# Mutating a minibinder against a PadR-like transcriptional regulator

The target is a transcriptional regulator of the PadR-like family from Halorubrum.

Target sequence: MSSPTESNAISLADLSATHRDLLWVLSQTGPSETGPLHHVLTNYYTDGIDQTRVSDTIEELIERNLVTKHTHDTTEYRLTESARRALSARQAWQAGTRTAEGGHK

Starting binder sequence: SLEEEIRRYRERLREKYENFLRAAEAFKRTRDLKKALHAADDFDWAVYGAAKRFGSSASRYFPDLPEMIARVAREIARLREEHERELAAQ

Folding the sequences together gives this model.
Amino acid sequence: MSSPTESNAISLADLSATHRDLLWVLSQTGPSETGPLHHVLTNYYTDGIDQTRVSDTIEELIERNLVTKHTHDTTEYRLTESARRALSARQAWQAGTRTAEGGHK
Amino acid sequence: SLEEEIRRYRERLREKYENFLRAAEAFKRTRDLKKALHAADDFDWAVYGAAKRFGSSASRYFPDLPEMIARVAREIARLREEHERELAAQ
């Protein structure tokens, strides 16, 4: 295994659960405005989540180059290619290649 | 140092695992399945992080990890079954 295993996927594991939830929601909805994102994300938590927390989380993800802001007709947010690849890599790992159970030789 | 890094990952794995166990136990009182599932996902992310950082060496550095993973899976299955029974009874 000579490939770099310290990819951007490791950096997602270092994020808070809220940051990861927002990335996941975006992966499901596609490009979205803050309002729809807040609406969907609120259903993830028993006590909901404040709109300010959602906005702060978005800004933090933009700073990490995991989300980009696009102003077209309205302001919308979308995953970067880096974020998309990192989420896909984790899902592939879950589906069939759990390395914590790596084979014995 | 590598040794300190392994200790940090081991501590994170243990912390998330124990947090999940607490959430699973709290389900008896709160009936909050979402919180238990969220804690399980948080643990799984820590497992993934360790797997990506250490690759094939992860099994050597974290020998208890397979049992933690299996326990979380069993507990989640049990909680889902109990939750479904409650919904069916209502």
């Amino acid at each position: 295994m000579s490939s770099p295993t310290e990819s951007n996927a490791i950096s997602l594991a270092d994020l808070s659960a809220t940051h990861r939830d927002l990335l996941w929601v975006l992966s499901q909805t596609g490009p979205s405005e803050t309002g729809p994102l807040h609406h969907v994300l609120t259903n993830y938590y028993t006590d909901g989540i404040d709109q300010t927390r959602v906005s702060d989380t978005i800004e933090e993800l933009i700073e990490r180059n995991l989300v980009t802001k696009h102003t077209h007709d309205t302001t919308e947010y979308r995953l970067t290619e880096s974020a998309r690849r990192a989420l896909s890599a984790r899902q592939a790992w879950q589906a069939g290649t759990r390395t914590a159970e790596g084979g014995h030789k | 140092s590598l040794e300190e890094e392994i200790r940090r990952y081991r501590e994170r794995l243990r912390e998330k695992y124990e947090n999940f166990l607490r959430a699973a136990e709290a389900f008896k009182r709160t009936r909050d399945l979402k919180k238990a599932l969220h804690a399980a996902d948080d643990f799984d992310w820590a497992v993934y992080g360790a797997a990506k950082r250490f690759g094939s060496s992860a099994s050597r550095y974290f020998p208890d990890l397979p049992e933690m993973i299996a326990r979380v899976a069993r507990e989640i299955a049990r909680l889902r079954e109990e939750h479904e029974r409650e919904l069916a009874a209502q």

All structures and effects on binding here are computed, not measured, and reflect how a structure prediction model judges the interface.

1. The first variant changes the binder's helix 2, with asparagine in place of Asp41, serine in place of Ala51 and glutamate in place of Lys52. The modeled complex suggests that these mutations tighten binding. Position 41 trades a salt bridge with target Arg90 for a hydrogen bond, and position 51 still just grazes target Trp93. Where Lys52 brushed target Ile10, Glu52 hydrogen-bonds to target Ser11. The pose also shifts, and no single mutation can be credited. This variant becomes the parent, the design on which further mutations are made.

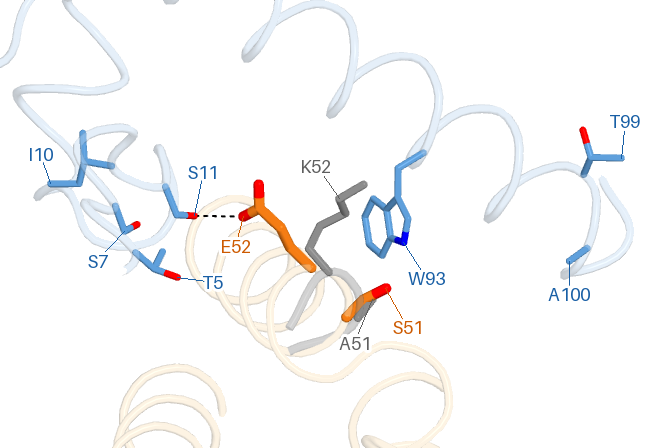
Glutamate in place of Lys52 and serine in place of Ala51, near target Ile10, Ser11 and Trp93, with old side chains gray, new ones orange and target residues blue. Dashes in these pictures mark polar contacts in a single prediction; the description keeps to bonds found in a majority of the models.

2. In the variant with alanine in place of Asp32, histidine in place of Lys35 and threonine in place of Asp44, predicted recognition of the target is far poorer. In the parent, loop residue Asp32 hydrogen-bonds to target Thr46, which Lys35 only skims, while Asp44 engages target Arg90, Trp93 and Gln94. No reliable pose emerges, possibly because two interacting carboxylates disappear together. The parent stays.

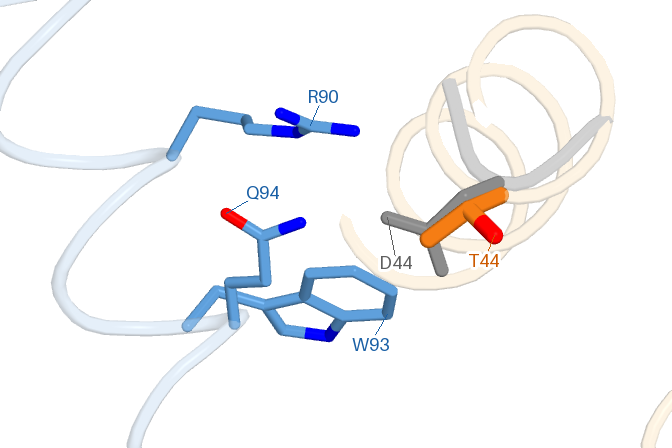
Threonine in place of Asp44, overlaid on the parent's pose beside target Arg90, Trp93 and Gln94.

3. With histidine in place of Lys35, methionine in place of Val47 and serine in place of Tyr48, the binder is expected to bind much more weakly. On the parent's helix 2, Val47 and Tyr48 rest against target Trp93, and Tyr48 also meets target Arg90. Serine probably cannot replace that aromatic surface, though the variant's placement is too uncertain to check.

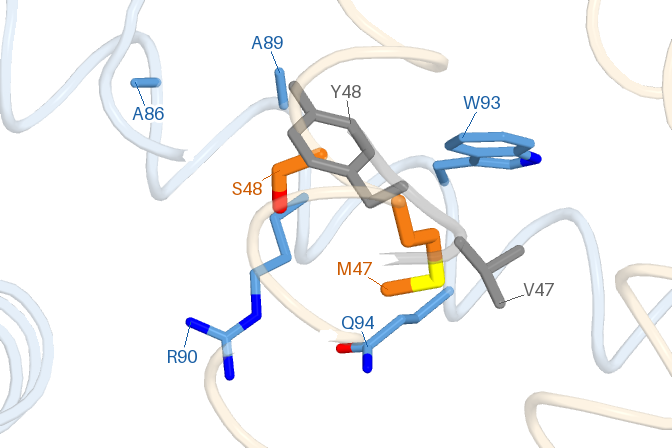
Serine in place of Tyr48 and methionine in place of Val47, near target Arg90 and Trp93.

4. As a result of threonine in place of Asp42 and leucine in place of Tyr48, much predicted affinity is lost. Helix 2 gives up both the charge that pairs with target Arg20 and the ring that lies against target Arg90 and Trp93. Either loss could explain why no dependable complex is found.

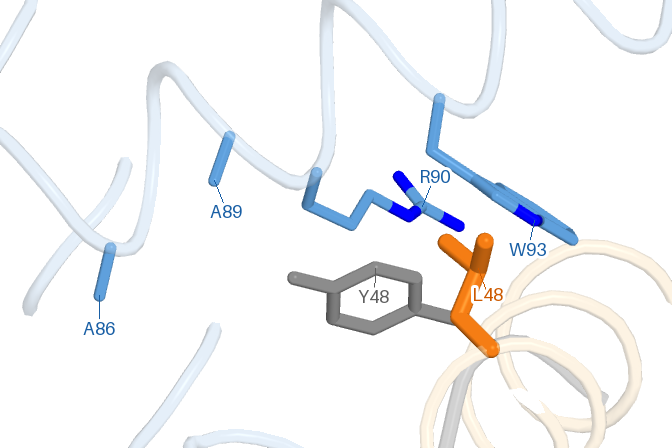
Leucine in place of Tyr48, overlaid on the parent's pose near target Arg90 and Trp93.

5. The modeled complex suggests that proline in place of Glu52, tyrosine in place of Phe54 and threonine in place of Ile69 greatly loosen binding. Pro52 leans on target Ile10, the hydrogen bond to target Ser11 is gone, and the pose moves. Position 54 has no lasting contact before or after, and position 69, on helix 4, loses a faint touch with target Glu101. Proline may distort helix 2, but this variant does not isolate it.

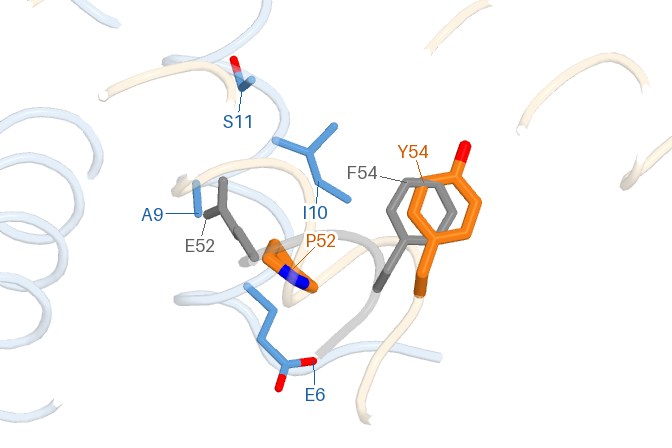
Proline in place of Glu52 and tyrosine in place of Phe54, with target Ile10 and Ser11.

6. In the variant with histidine in place of Arg12, computed recognition is far poorer. The parent's Arg12 reaches from helix 1 to form a salt bridge with target Asp14. Histidine is shorter and mostly uncharged, so losing that pairing likely contributes, although there is no trustworthy pose to inspect.

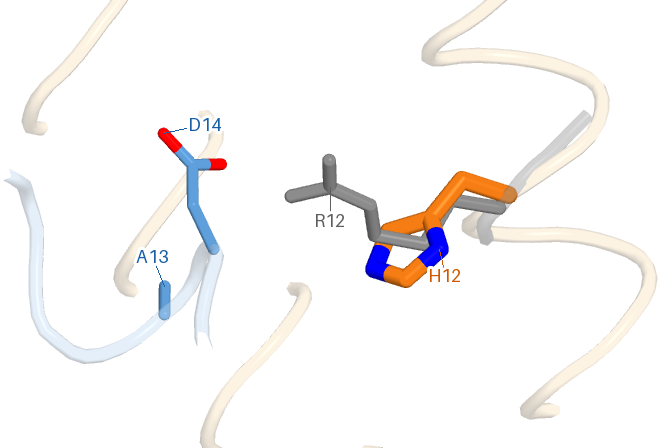
Histidine in place of Arg12, overlaid on the parent's pose beside target Ala13 and Asp14.

7. With glutamine in place of Asp32, the binder is predicted to bind much more weakly. Its loop loses the hydrogen bond to target Thr46, and Gln32 finds no stable partner. The pose shifts, and binder Asp44 no longer rests on target Trp93. The short, charged aspartate may therefore help position the wider interface.

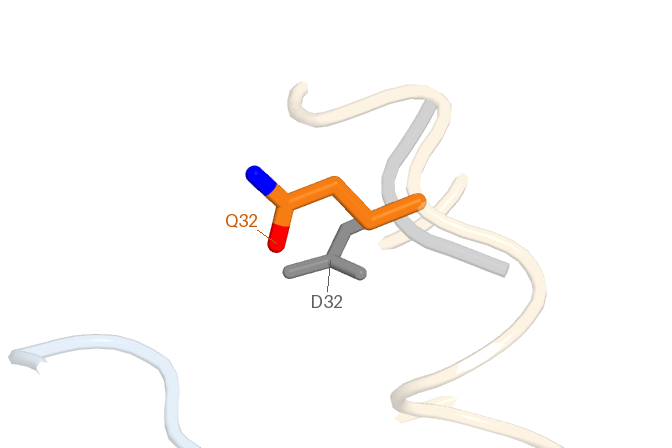
Glutamine in place of Asp32, with the parent overlaid on the new pose and no target residue close enough to draw.

8. As a result of alanine in place of Asp44, isoleucine in place of Tyr48 and threonine in place of Ile69, modeled affinity falls sharply. The variant cannot be placed with confidence. In the parent, Asp44 and Tyr48 both contact target Arg90 and Trp93, which makes their loss a likelier cause than that of the peripheral Ile69.

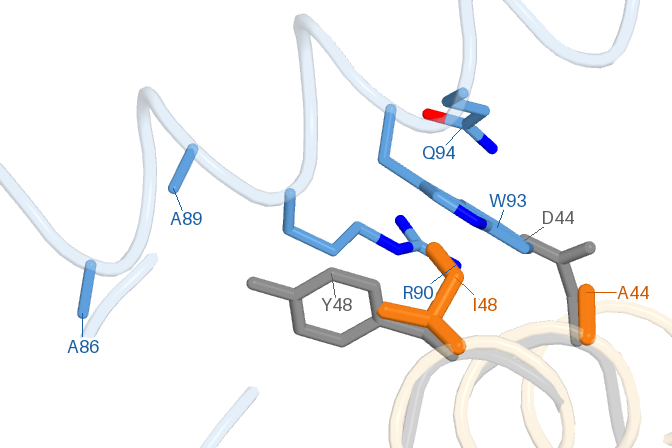
Isoleucine in place of Tyr48 and alanine in place of Asp44, overlaid on the parent's pose near target Arg90, Trp93 and Gln94.

9. Modeling suggests that lysine in place of Arg12 and serine in place of Asp42 loosen binding greatly. The original residues form salt bridges with target Asp14 and Arg20, respectively. Lysine keeps the positive charge but lacks arginine's broad hydrogen-bonding group, while serine drops the negative charge entirely. No convincing pose results, and the two effects cannot be separated.

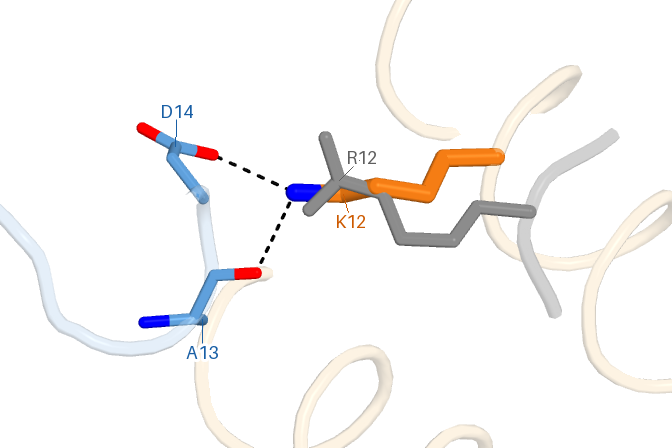
Lysine in place of Arg12, near target Ala13 and Asp14.

10. In the variant with leucine in place of Asp44, predicted recognition is far poorer. Asp44 forms a salt bridge with target Arg90, hydrogen-bonds to target Gln94 and lies against target Trp93. Leucine has a similar branched shape but can make neither polar interaction. This mutation alone leaves the pose unresolved, suggesting that hydrophobic packing is not enough here.

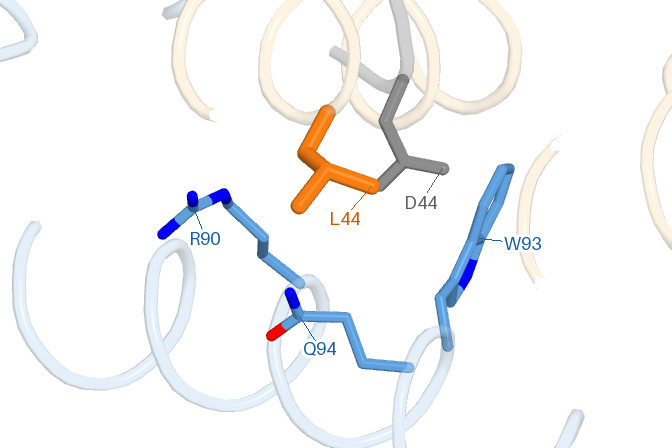
Leucine in place of Asp44, near target Arg90, Trp93 and Gln94.

11. With threonine in place of Ser51, the binder is expected to bind more weakly. Both side chains make only glancing contact with target Trp93, so the contacts do not explain the difference. Serine is kept.

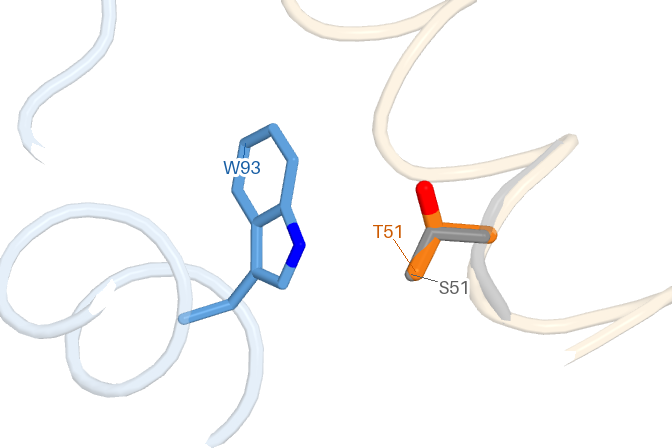
Threonine in place of Ser51, beside target Trp93.

12. As a result of valine in place of Arg12, predicted affinity is lost. The salt bridge with target Asp14 disappears, and the short, nonpolar valine makes no persistent contact. The penalty is smaller than with histidine, so the missing bridge probably accounts for only part of that earlier result.

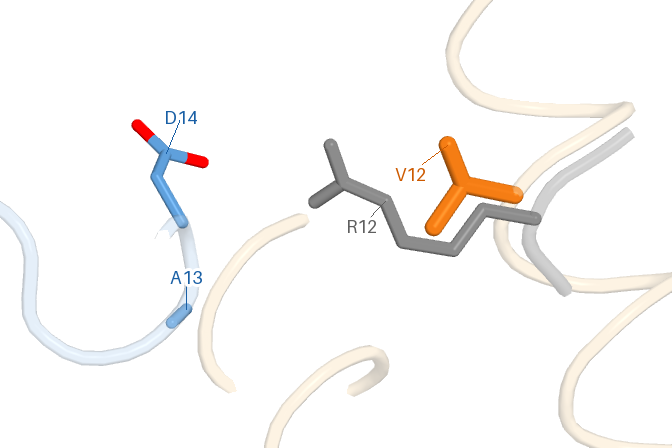
Valine in place of Arg12, with target Ala13 and Asp14.

13. Modeling suggests that alanine in place of Arg12, serine in place of Asp32 and tryptophan in place of Glu52 loosen binding severely. The mutations replace the polar partners of target Asp14, Thr46 and Ser11, and no clear binding mode remains. Positions 12 and 32 are each sensitive alone, so the bulky tryptophan need not be responsible.

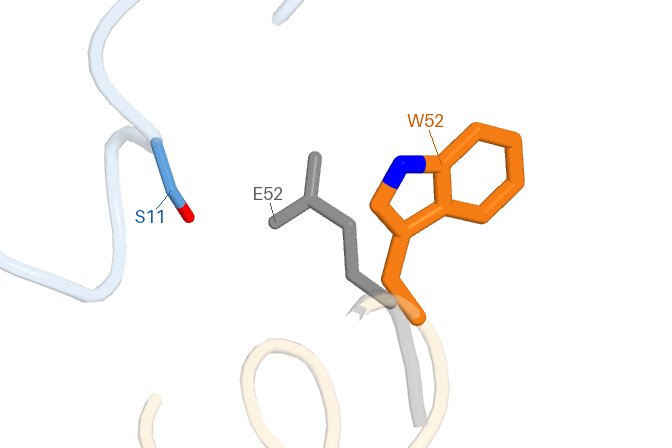
Tryptophan in place of Glu52, overlaid on the parent's pose beside target Ser11.

14. In the variant with only proline in place of Glu52, computed recognition is far poorer. Proline removes the side chain that hydrogen-bonds to target Ser11 and lacks the backbone amide hydrogen used within a helix. The pose is too uncertain to say which matters, but this mutation could be enough to explain variant 5.

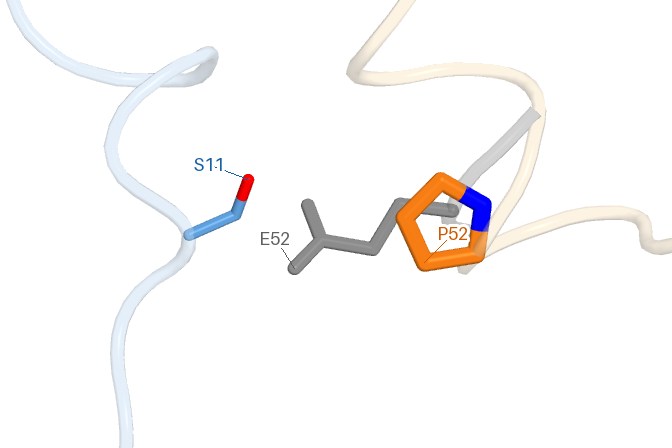
Proline in place of Glu52, overlaid on the parent's pose beside target Ser11.

15. With tryptophan in place of Tyr9 and glycine in place of Asp42, the binder is predicted to bind much more weakly. Tyr9, on helix 1, only brushes target Asp14, whereas Asp42 pairs with target Arg20. Glycine removes that charge and may make helix 2 less stable. This is another Asp42 replacement without a credible pose, though none isolates the position.

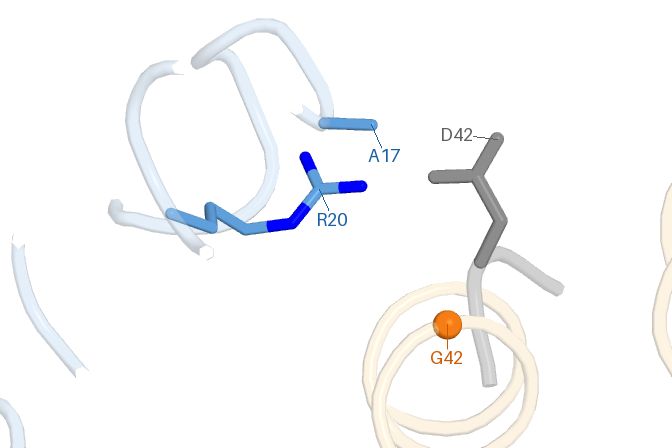
Glycine in place of Asp42, near target Ala17 and Arg20.

16. As a result of glutamate in place of Arg12 and aspartate in place of Glu52, much computed affinity is lost. Glu12 could repel target Asp14, and the shorter Asp52 may not reach target Ser11. Both ideas come from the parent's contacts, since the variant has no settled pose. Variant 1 remains the parent.

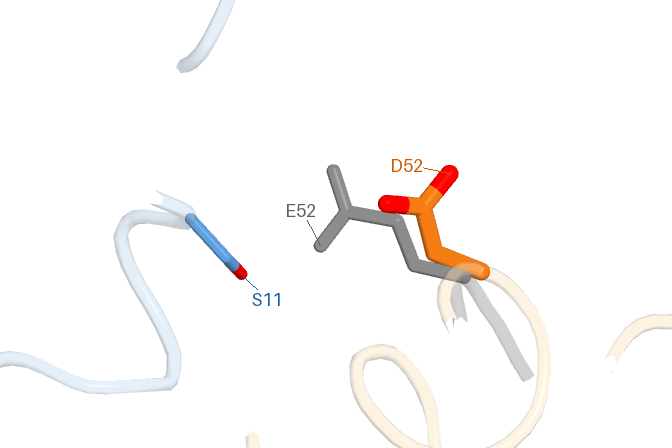
Aspartate in place of Glu52, overlaid on the parent's pose beside target Ser11.

17. The modeled complex suggests that histidine in place of Tyr9 and lysine in place of Ala73 tighten binding. Position 9 gives up its marginal contact with target Asp14. On helix 4, where alanine had no regular partner, Lys73 lies against target Arg98 despite their like charges. Packing by its long side chain may outweigh the repulsion, but His9 could also be responsible. Both mutations enter the new parent.

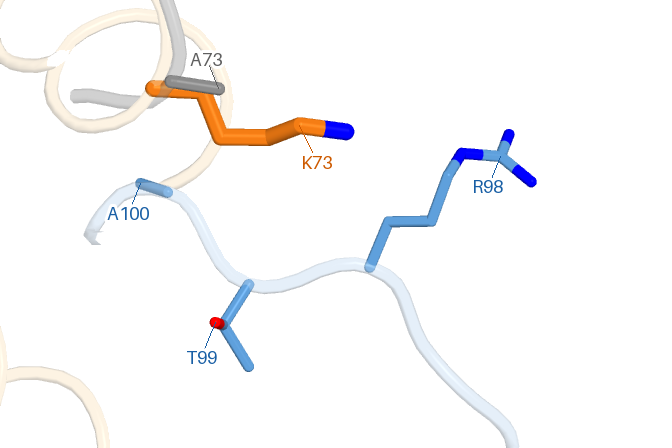
Lysine in place of Ala73, near target Arg98, Thr99 and Ala100.

18. In the variant with asparagine in place of His38, predicted recognition is better. His38, on helix 2, hydrogen-bonds to target Asp21 and sits against target Tyr45. Asn38 instead hydrogen-bonds to the backbone of target Tyr44 and to target Lys105. Its compact amide can donate and accept hydrogen bonds at once, which may suit these partners. This variant becomes the parent.

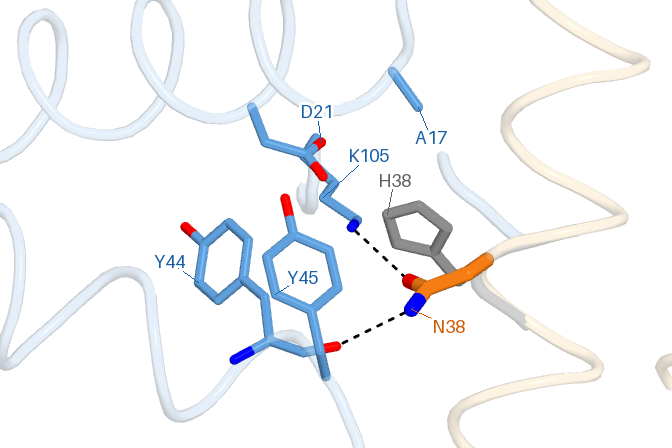
Asparagine in place of His38, among target Asp21, Tyr44, Tyr45 and Lys105.

19. With arginine in place of Ala40, the binder is expected to bind more weakly. Neither residue at this helix 2 position holds a contact with the target, but the neighbors suffer. Binder Asn41 loses its hydrogen bond to target Arg90, and binder Asp44 loses both its salt bridge with that arginine and its packing against target Trp93. A large positive side chain nearby may disturb this network. Alanine is kept.

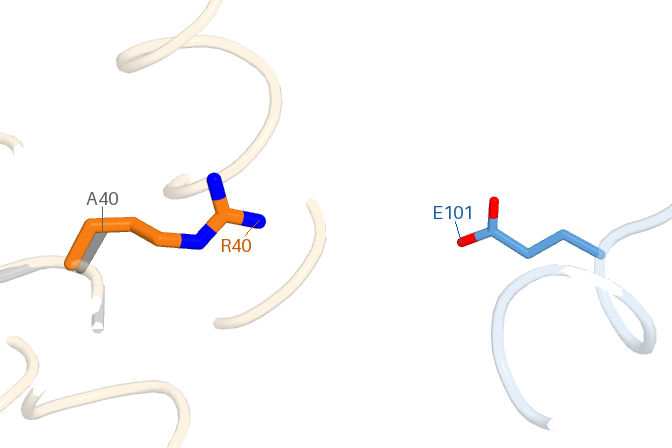
Arginine in place of Ala40, with target Glu101.

The best design is variant 18, which carries His9, Asn38, Asn41, Ser51, Glu52 and Lys73. Its interface is modeled with confidence, and it is predicted to bind far better than the starting binder.

Final binder sequence: SLEEEIRRHRERLREKYENFLRAAEAFKRTRDLKKALNAANDFDWAVYGASERFGSSASRYFPDLPEMIARVKREIARLREEHERELAAQ

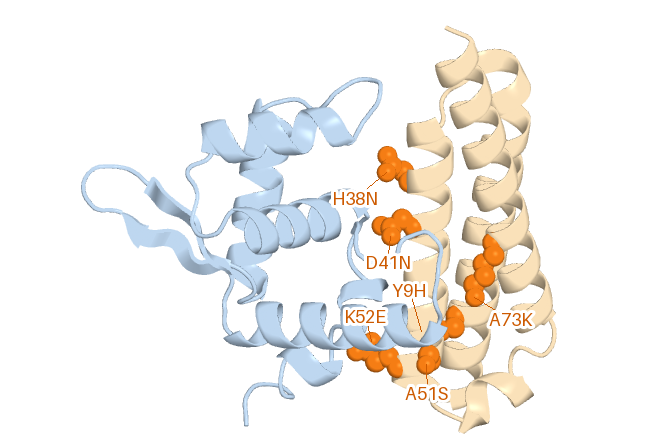
The final complex, with the target pale blue, the binder pale orange and side chains that differ from the start as orange spheres.

The predictions favor a binder whose helix 2 presents a hydrophobic patch flanked by polar groups. Binder Trp45 nestles against target Leu12, Ala13, Arg20 and Arg90, while binder Val47 and aromatic Tyr48 cover target Trp93. Binder Asp42 and Asp44 supply negative charges for target Arg20 and Arg90, and Arg8 and Arg12 on helix 1 supply positive ones for target Asp14. The binder's Asp32 holds target Thr46, and its Lys34 bonds to the backbone of target Asn43. Single mutations support keeping Arg12, Asp32 and Asp44, whereas the evidence for Asp42, Val47 and Tyr48 comes from combined mutations, and that for Arg8, Lys34 and Trp45 from contacts alone.

Around this core, the predictions favor small hydrogen-bonding residues: asparagine over histidine at binder position 38, and serine over threonine at 51, which bonds to target Trp93 in the final model. Binder Asn41 and Glu52 offer hydrogen bonds to target Arg90 and Ser11, and binder Lys73 ends up against target Thr99, though each is favored only as part of a group. The predictions argue against breaking the salt bridges at binder positions 12, 42 and 44, removing the ring at 48, putting proline at 52 or adding arginine at 40.